# Shaping a minibinder for a helix-turn-helix protein

How does a small protein hold on to a surface where charged and oily side chains lie side by side? Covering hydrophobic groups is generally favorable, but covering a charge strips away its water, a cost that a polar partner must repay. This is the problem posed by a largely helical, arginine-rich site on our target, a helix-turn-helix domain-containing protein from Actinomycetes.

The target sequence, which may be one domain of the protein: MVAADYTPAQVAQRLRMSRTHLYKLLDSGQIPSHSVGRDRRVSGRDVVAFERRRQEERRALAERFASAEAIRRGAVEELAAEP

The starting design, a 71-residue minibinder with three helices: MSKKELIKLLEKAVKRVKEVTKGEKDEGVKKTIINKFENLIEYAKKVPVKIVLKWLKEALKLFKEYEKLQQ

Backbone model:
């Protein structure tokens, strides 16, 4: 398990996003954070959980692509059979 | 729009999709999305342009949702 705490800058670099975008996620609670004095910290466990959740969301979208493709393939075969 | 113009547009879309999915770690997700757009090129050869454009629009809508999850 990743137990270390990270700064927002470190998290933004790991997730390959802007700090502005990251702060939106922190402020909305999509990525949990806590305060150390005036600074914000994010646990590594929460970063990994966010990455996993986003991957599952991307996988769900891919399933929607695949479902639509089966319908279109059938329609194309019907059109190809027309004189 | 001509079929030649449509195929050129679809090739641009495939190139864009490949670039955006370059960092995708799940090869199944990556392949599924890319194949969707590549199949439209094949469909453009035997399906009316208007119908393929409708399918492209629908695919781009889903791809836009995917792009949001990449950030």
């Amino acid at each position: 398990m990743v137990a270390a705490d990270y700064t927002p800058a470190q998290v933004a670099q790991r997730l390959r996003m802007s700090r502005t975008h990251l702060y939106k996620l922190l402020d909305s609670g999509q990525i949990p954070s806590h305060s150390v004095g005036r600074d914000r910290r994010v646990s590594g466990r929460d970063v990994v959980a966010f990455e996993r959740r986003r991957q599952e969301e991307r996988r769900a979208l891919a399933e929607r692509f695949a479902s639509a493709e089966a319908i279109r393939r059938g329609a194309v075969e019907e059109l190809a059979a027309e004189p | 729009m001509s079929k030649k113009e449509l195929i050129k547009l679809l090739e641009k879309a495939v190139k864009r999709v490949k670039e955006v999915t370059k960092g995708e770690k799940d090869e199944g997700v990556k392949k599924t999305i890319i194949n969707k757009f590549e199949n439209l090129i094949e469909y453009a050869k035997k399906v009316p342009v208007k119908i393929v454009l409708k399918w492209l629009k629908e695919a781009l809508k889903l791809f836009k949702e995917y792009e949001k999850l990449q950030q």

All structures and binding effects here are computed estimates that await experimental confirmation. Each round makes one or more replacements in the best design so far.

## Round 1: N39W+F63Y+L69R

Is N39W+F63Y+L69R predicted to improve on the starting design? No, it is a step backward.

The binder gains a bulky tryptophan in helix 2, while helix 3 gains a hydroxyl at position 63 and a positive charge at 69. Neither design can be placed reliably on the target, so contacts cannot explain the decline. The starting design stays.

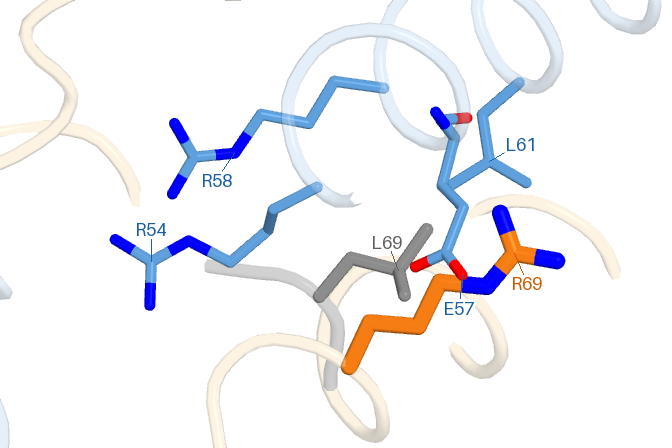
Binder replacement L69R is shown with the old side chain in gray, the new one in orange, and target residues R54, E57, R58 and L61 in blue. Only one of the repeated predictions is pictured each time, with dashes for its possible hydrogen bonds; the description keeps to bonds found in a majority of the models.

## Round 2: E24Q+N39Y+Q71Y

Does E24Q+N39Y+Q71Y weaken or strengthen the modelled grip? It weakens it.

Binder loop position 24 loses its negative charge, and aromatic rings replace amides in helix 2 and at the chain's end. The binding arrangement remains uncertain and no single replacement can be blamed. All are dropped.

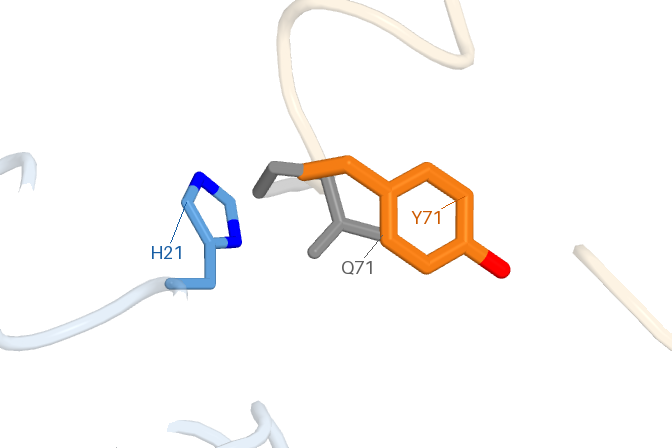
Binder replacement Q71Y appears near target H21, with the old binder laid onto the new pose.

## Round 3: F63I

Does F63I retain, exceed or fall short of the starting design's predicted binding? It roughly retains it.

A branched side chain replaces a ring in binder helix 3, keeping the position hydrophobic. The phenylalanine has no dependable placement, while the isoleucine just grazes target F65. With no clear gain, it is not kept.

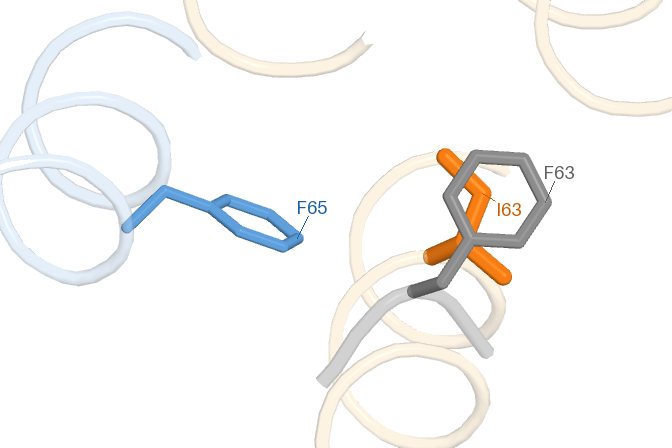
Binder replacement F63I is shown beside target F65.

## Round 4: Q71R

Is the computed effect of Q71R on affinity enhancing, neutral or detrimental? It is neutral.

The binder's terminal residue, uncertainly placed as glutamine, now brushes target M17, H21 and R54. Such glancing contact from a chain end probably offers little, and the starting design stands.

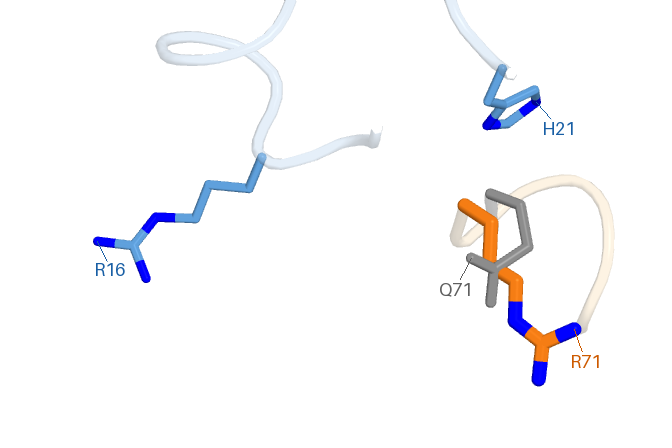
Binder replacement Q71R is drawn with target R16 and H21.

## Round 5: V29L+L62M+Q71R

Would you expect V29L+L62M+Q71R to be an improvement? The prediction is a step backward.

The terminal arginine now comes with a larger side chain in binder helix 2 and a more flexible one in helix 3. Since Q71R alone is neutral, suspicion falls on the other replacements or the combination, but there is no trustworthy complex to inspect. None is kept.

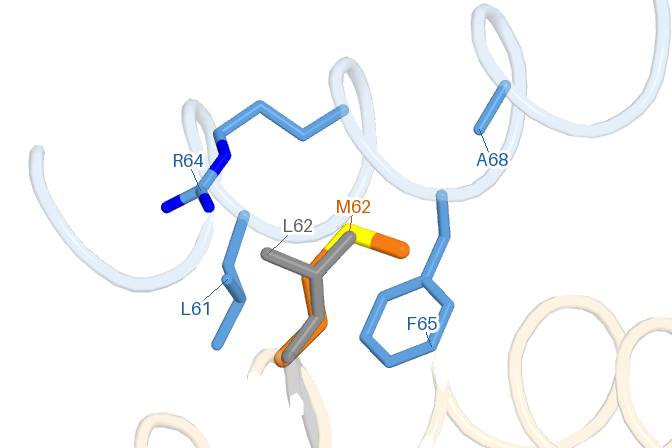
Binder replacement L62M is shown among target L61, R64, F65 and A68.

## Round 6: V29I+Y66L+L69I

Does V29I+Y66L+L69I loosen or tighten the predicted hold? It loosens it.

Binder position 29 grows in helix 2, while helix 3 loses an aromatic ring at 66 and changes its branching at 69. Neither version settles convincingly on the target, leaving the cause open. The starting design remains.

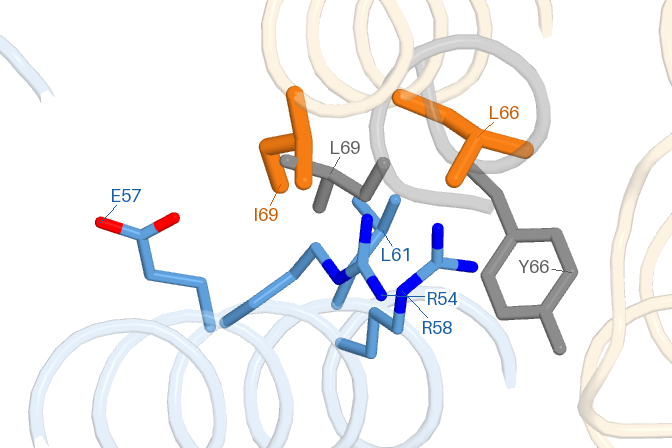
Binder replacements L69I and Y66L appear with target R54, E57, R58 and L61.

## Round 7: Q70S

Does Q70S match, exceed or fall short of the starting design in computed binding? It exceeds it and is carried forward.

Near the end of binder helix 3, a glutamine with no reliable placement becomes a short serine that lightly meets target R58. A smaller side chain may let the helix settle more easily, though so faint a contact does not itself explain the gain.

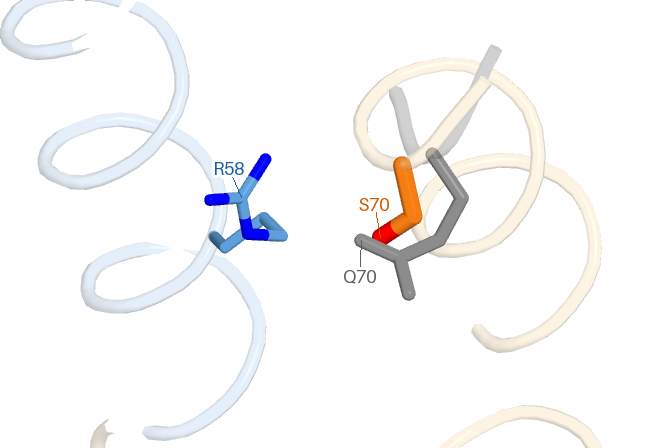
Binder replacement Q70S is shown near target R58.

## Round 8: L10I

How would you classify L10I: enhancing, neutral or detrimental? Its predicted effect is neutral.

Neither leucine nor its isomer makes lasting contact with the target from this spot in binder helix 1. A conservative change away from the interface plausibly matters little, and L10 stays.

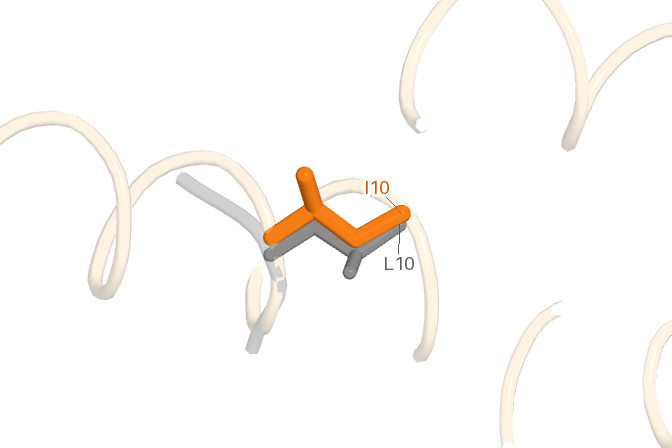
Binder replacement L10I is shown with no target residue close enough to draw.

## Round 9: I41V

Is I41V predicted to improve on the best design so far? No, the two are roughly equal.

Valine trims a carbon from binder position 41 in helix 2. Neither side chain consistently reaches the target, and the fold appears to tolerate the loss. I41 is retained.

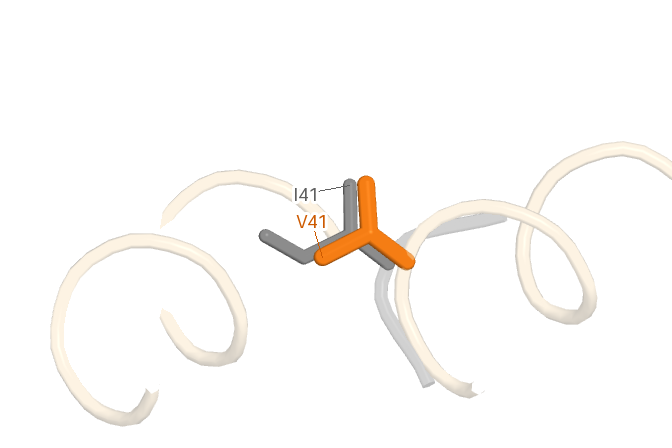
Binder replacement I41V appears without target residues, none being near enough to draw.

## Round 10: T32V+K36E+E65F

Does T32V+K36E+E65F weaken or strengthen the modelled grip? It strengthens it greatly, and all three replacements are carried forward.

In binder helix 2, V32 keeps threonine's contacts with target A62 and A66 and adds target F65. Binder K36 pairs with target E69 but lies close to the like charge of target R72; E36 forms a salt bridge with R72 instead. Both rest against target F65.

In helix 3, binder F65 keeps the glutamate's contact with target L61 but gives up its salt bridge to target R64. Binder W55 also gains a backbone hydrogen bond with target R72. Relieved repulsion and added hydrophobic contact are both plausible causes, which this round cannot separate.

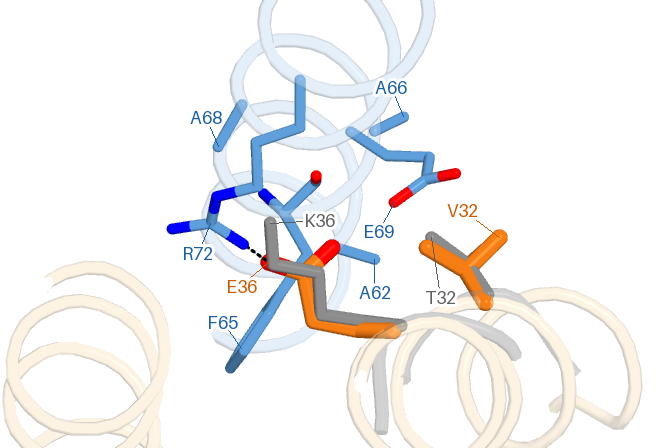
Binder replacements K36E and T32V are shown with target A62, F65, A66, A68, E69 and R72.

## Round 11: E24R

Does E24R retain, exceed or fall short of the predicted binding of the best design so far? It falls far short and is discarded.

From a binder loop, E24 hydrogen-bonds to target Q55 and forms a salt bridge with target R58. Arginine finds no steady partner. Binder D26 also loses its salt bridge to target R59, and binder V29 leaves target R59 and A62. Both now lie against target R58, while binder Y43 meets target R72. Reversing the charge near target arginines seems to unseat the loop.

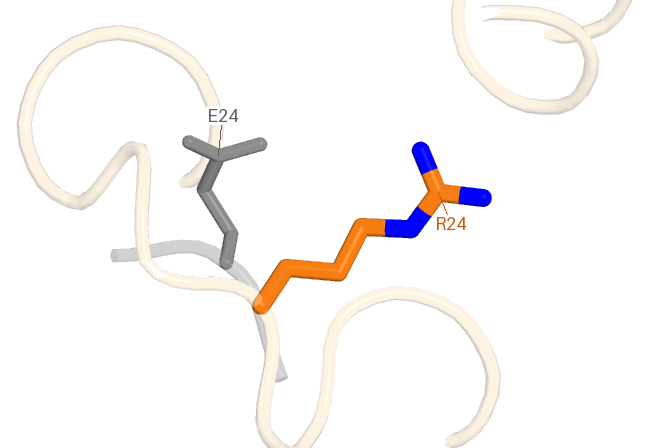
Binder replacement E24R is shown with the old binder laid onto the new pose and no target residue close enough to draw.

## Round 12: V47R

Is V47R enhancing, neutral or detrimental to computed affinity? It is detrimental, so V47 stays.

This binder loop valine sits against target L79. Arginine reaches both target V76 and L79, but binder K46 loses its contact with V76, while binder Y43 gains one with target R72. A charged group probably suits this hydrophobic patch poorly and may displace its neighbor.

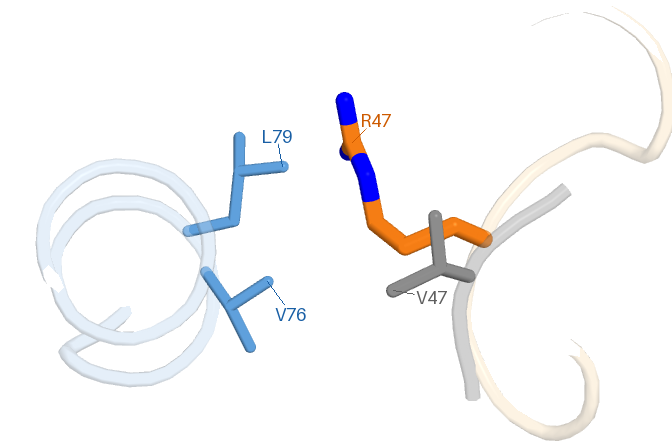
Binder replacement V47R is drawn beside target V76 and L79.

## Round 13: E36S

Is E36S predicted to be an improvement? Yes, and it is carried forward.

In binder helix 2, serine keeps the contact with target F65 but gives up glutamate's salt bridge to target R72. That bridge is evidently dispensable in the model. With both target E69 and R72 nearby, either charge at binder position 36 may meet some repulsion and be costly to bury. A small, neutral side chain would ease both problems.

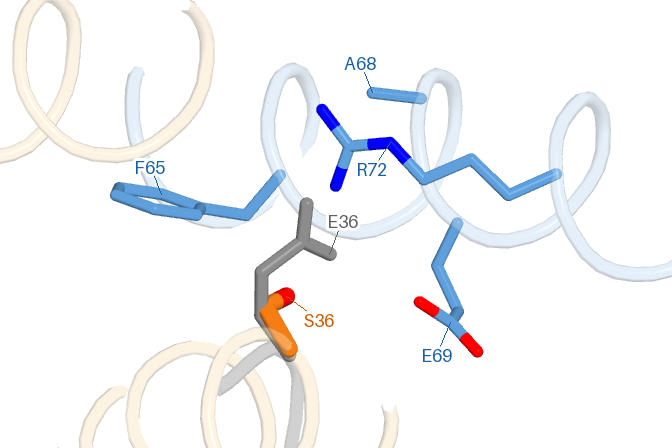
Binder replacement E36S appears with target F65, A68, E69 and R72.

## Round 14: E24M

Does E24M tighten or loosen the predicted hold? It loosens it sharply and is dropped.

Methionine cannot reproduce the loop glutamate's bonds to target Q55 and R58, and makes no lasting contact. Binder V32 and F63 lose target F65, and binder F65 loses target L61. New contacts do not compensate: binder V29 with target R58, binder Y66 with target L61, and a backbone hydrogen bond between binder Q71 and target H21.

Since neutral and positive replacements both fare badly, losing glutamate's interactions is a likelier explanation than repulsion alone.

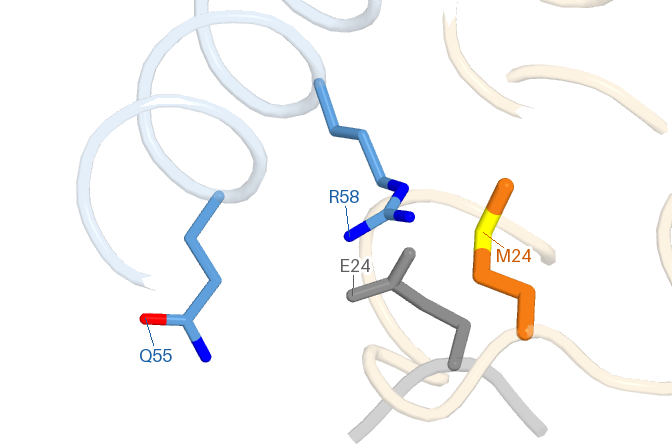
Binder replacement E24M is shown with target Q55 and R58.

## Round 15: K22E+V32T+F65E

Does K22E+V32T+F65E match, exceed or fall short of the best design so far? It roughly matches its modelled binding and is not adopted.

Binder position 22, in helix 1, has no steady target partner with either charge. Binder T32 keeps target A62 and A66 but loses target F65, as does binder F63. Binder E65 still meets target L61 and regains the salt bridge to target R64.

Undoing two replacements from round 10 thus costs little here. This suggests that removing binder K36 matters most in that gain, although the change is never tested alone.

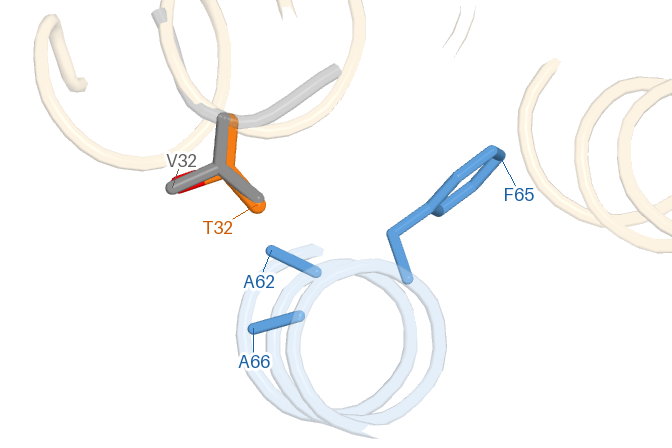
Binder replacement V32T is drawn with target A62, F65 and A66.

## Round 16: A59N

Would you call A59N enhancing, neutral or detrimental? Its effect on predicted affinity is neutral.

In binder helix 3, alanine only skims target F65 and R72, whereas asparagine presses against the ring and hydrogen-bonds to the arginine. However, binder W55 loses target A75 and binder F63 loses target F65. Gains and losses appear to cancel, and A59 stays.

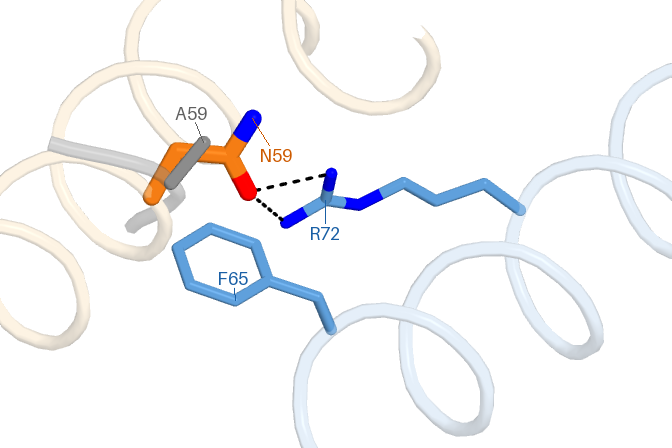
Binder replacement A59N is shown near target F65 and R72.

## Round 17: F65E

Is F65E on its own predicted to be an improvement? No, it is roughly equal, and binder F65 stays.

Either side chain reaches target L61 from binder helix 3. This time glutamate forms no salt bridge, and binder F63 again loses target F65. An aromatic ring therefore seems optional at binder position 65.

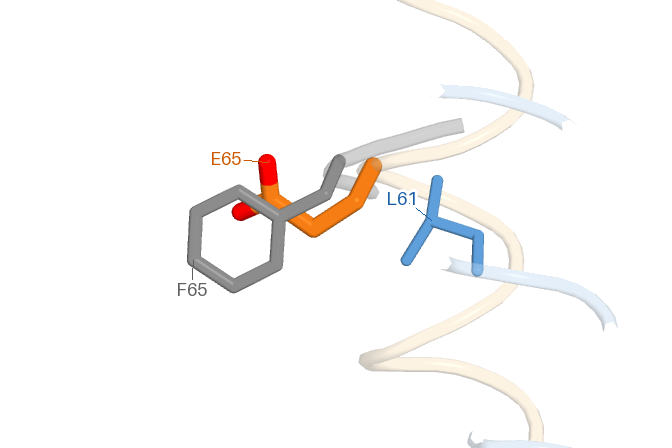
Binder replacement F65E appears beside target L61.

## The resulting design

The best design overall carries T32V+K36S+E65F+Q70S relative to the start. Its predicted binding is far better, and its interface is modelled with confidence.

Its sequence: MSKKELIKLLEKAVKRVKEVTKGEKDEGVKKVIINSFENLIEYAKKVPVKIVLKWLKEALKLFKFYEKLSQ

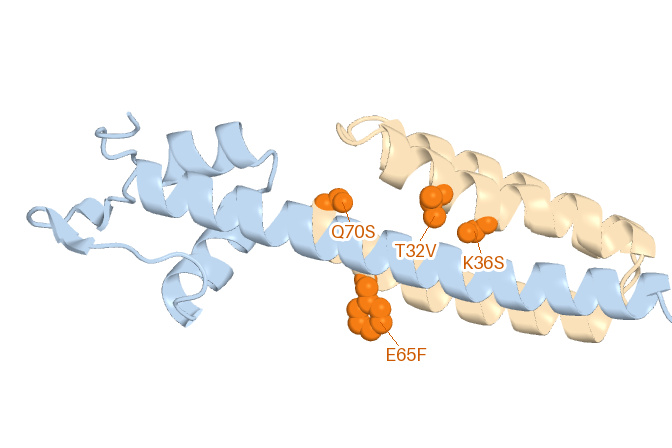
The whole final complex shows the target in pale blue and the binder in pale orange, with side chains that differ from the start as orange spheres.

## What this target wants from a binder

The predictions favor an acidic binder loop, with E24 engaging target Q55 and R58, and D26 pairing with target R59. E24 has the strongest support, since both single replacements cause large predicted losses.

They also favor a mostly hydrophobic cradle for target F65, formed by binder V32, I33, S36, F37, L62 and F63. Position 36 does best as a small, neutral serine, while 32 and 63 appear to tolerate threonine and isoleucine, respectively.

On one side, binder N39 and Y43 hydrogen-bond to target E69, binder E58 pairs with target R72, and binder W55 lies across target R72, A75 and V76. On the other, binder Y66 and L69 rest against target R58. These roles come from the modelled structure and are not tested singly. Nearby, serine is favored over glutamine at binder position 70, and binder position 65 accepts phenylalanine or glutamate.

The predictions argue against removing the binder's negative charge at 24, placing a long charged side chain at 36, or putting arginine at 47 beside the target's hydrophobic V76 and L79. They also caution against adding a salt bridge or hydrogen bond without weighing what it costs its surroundings.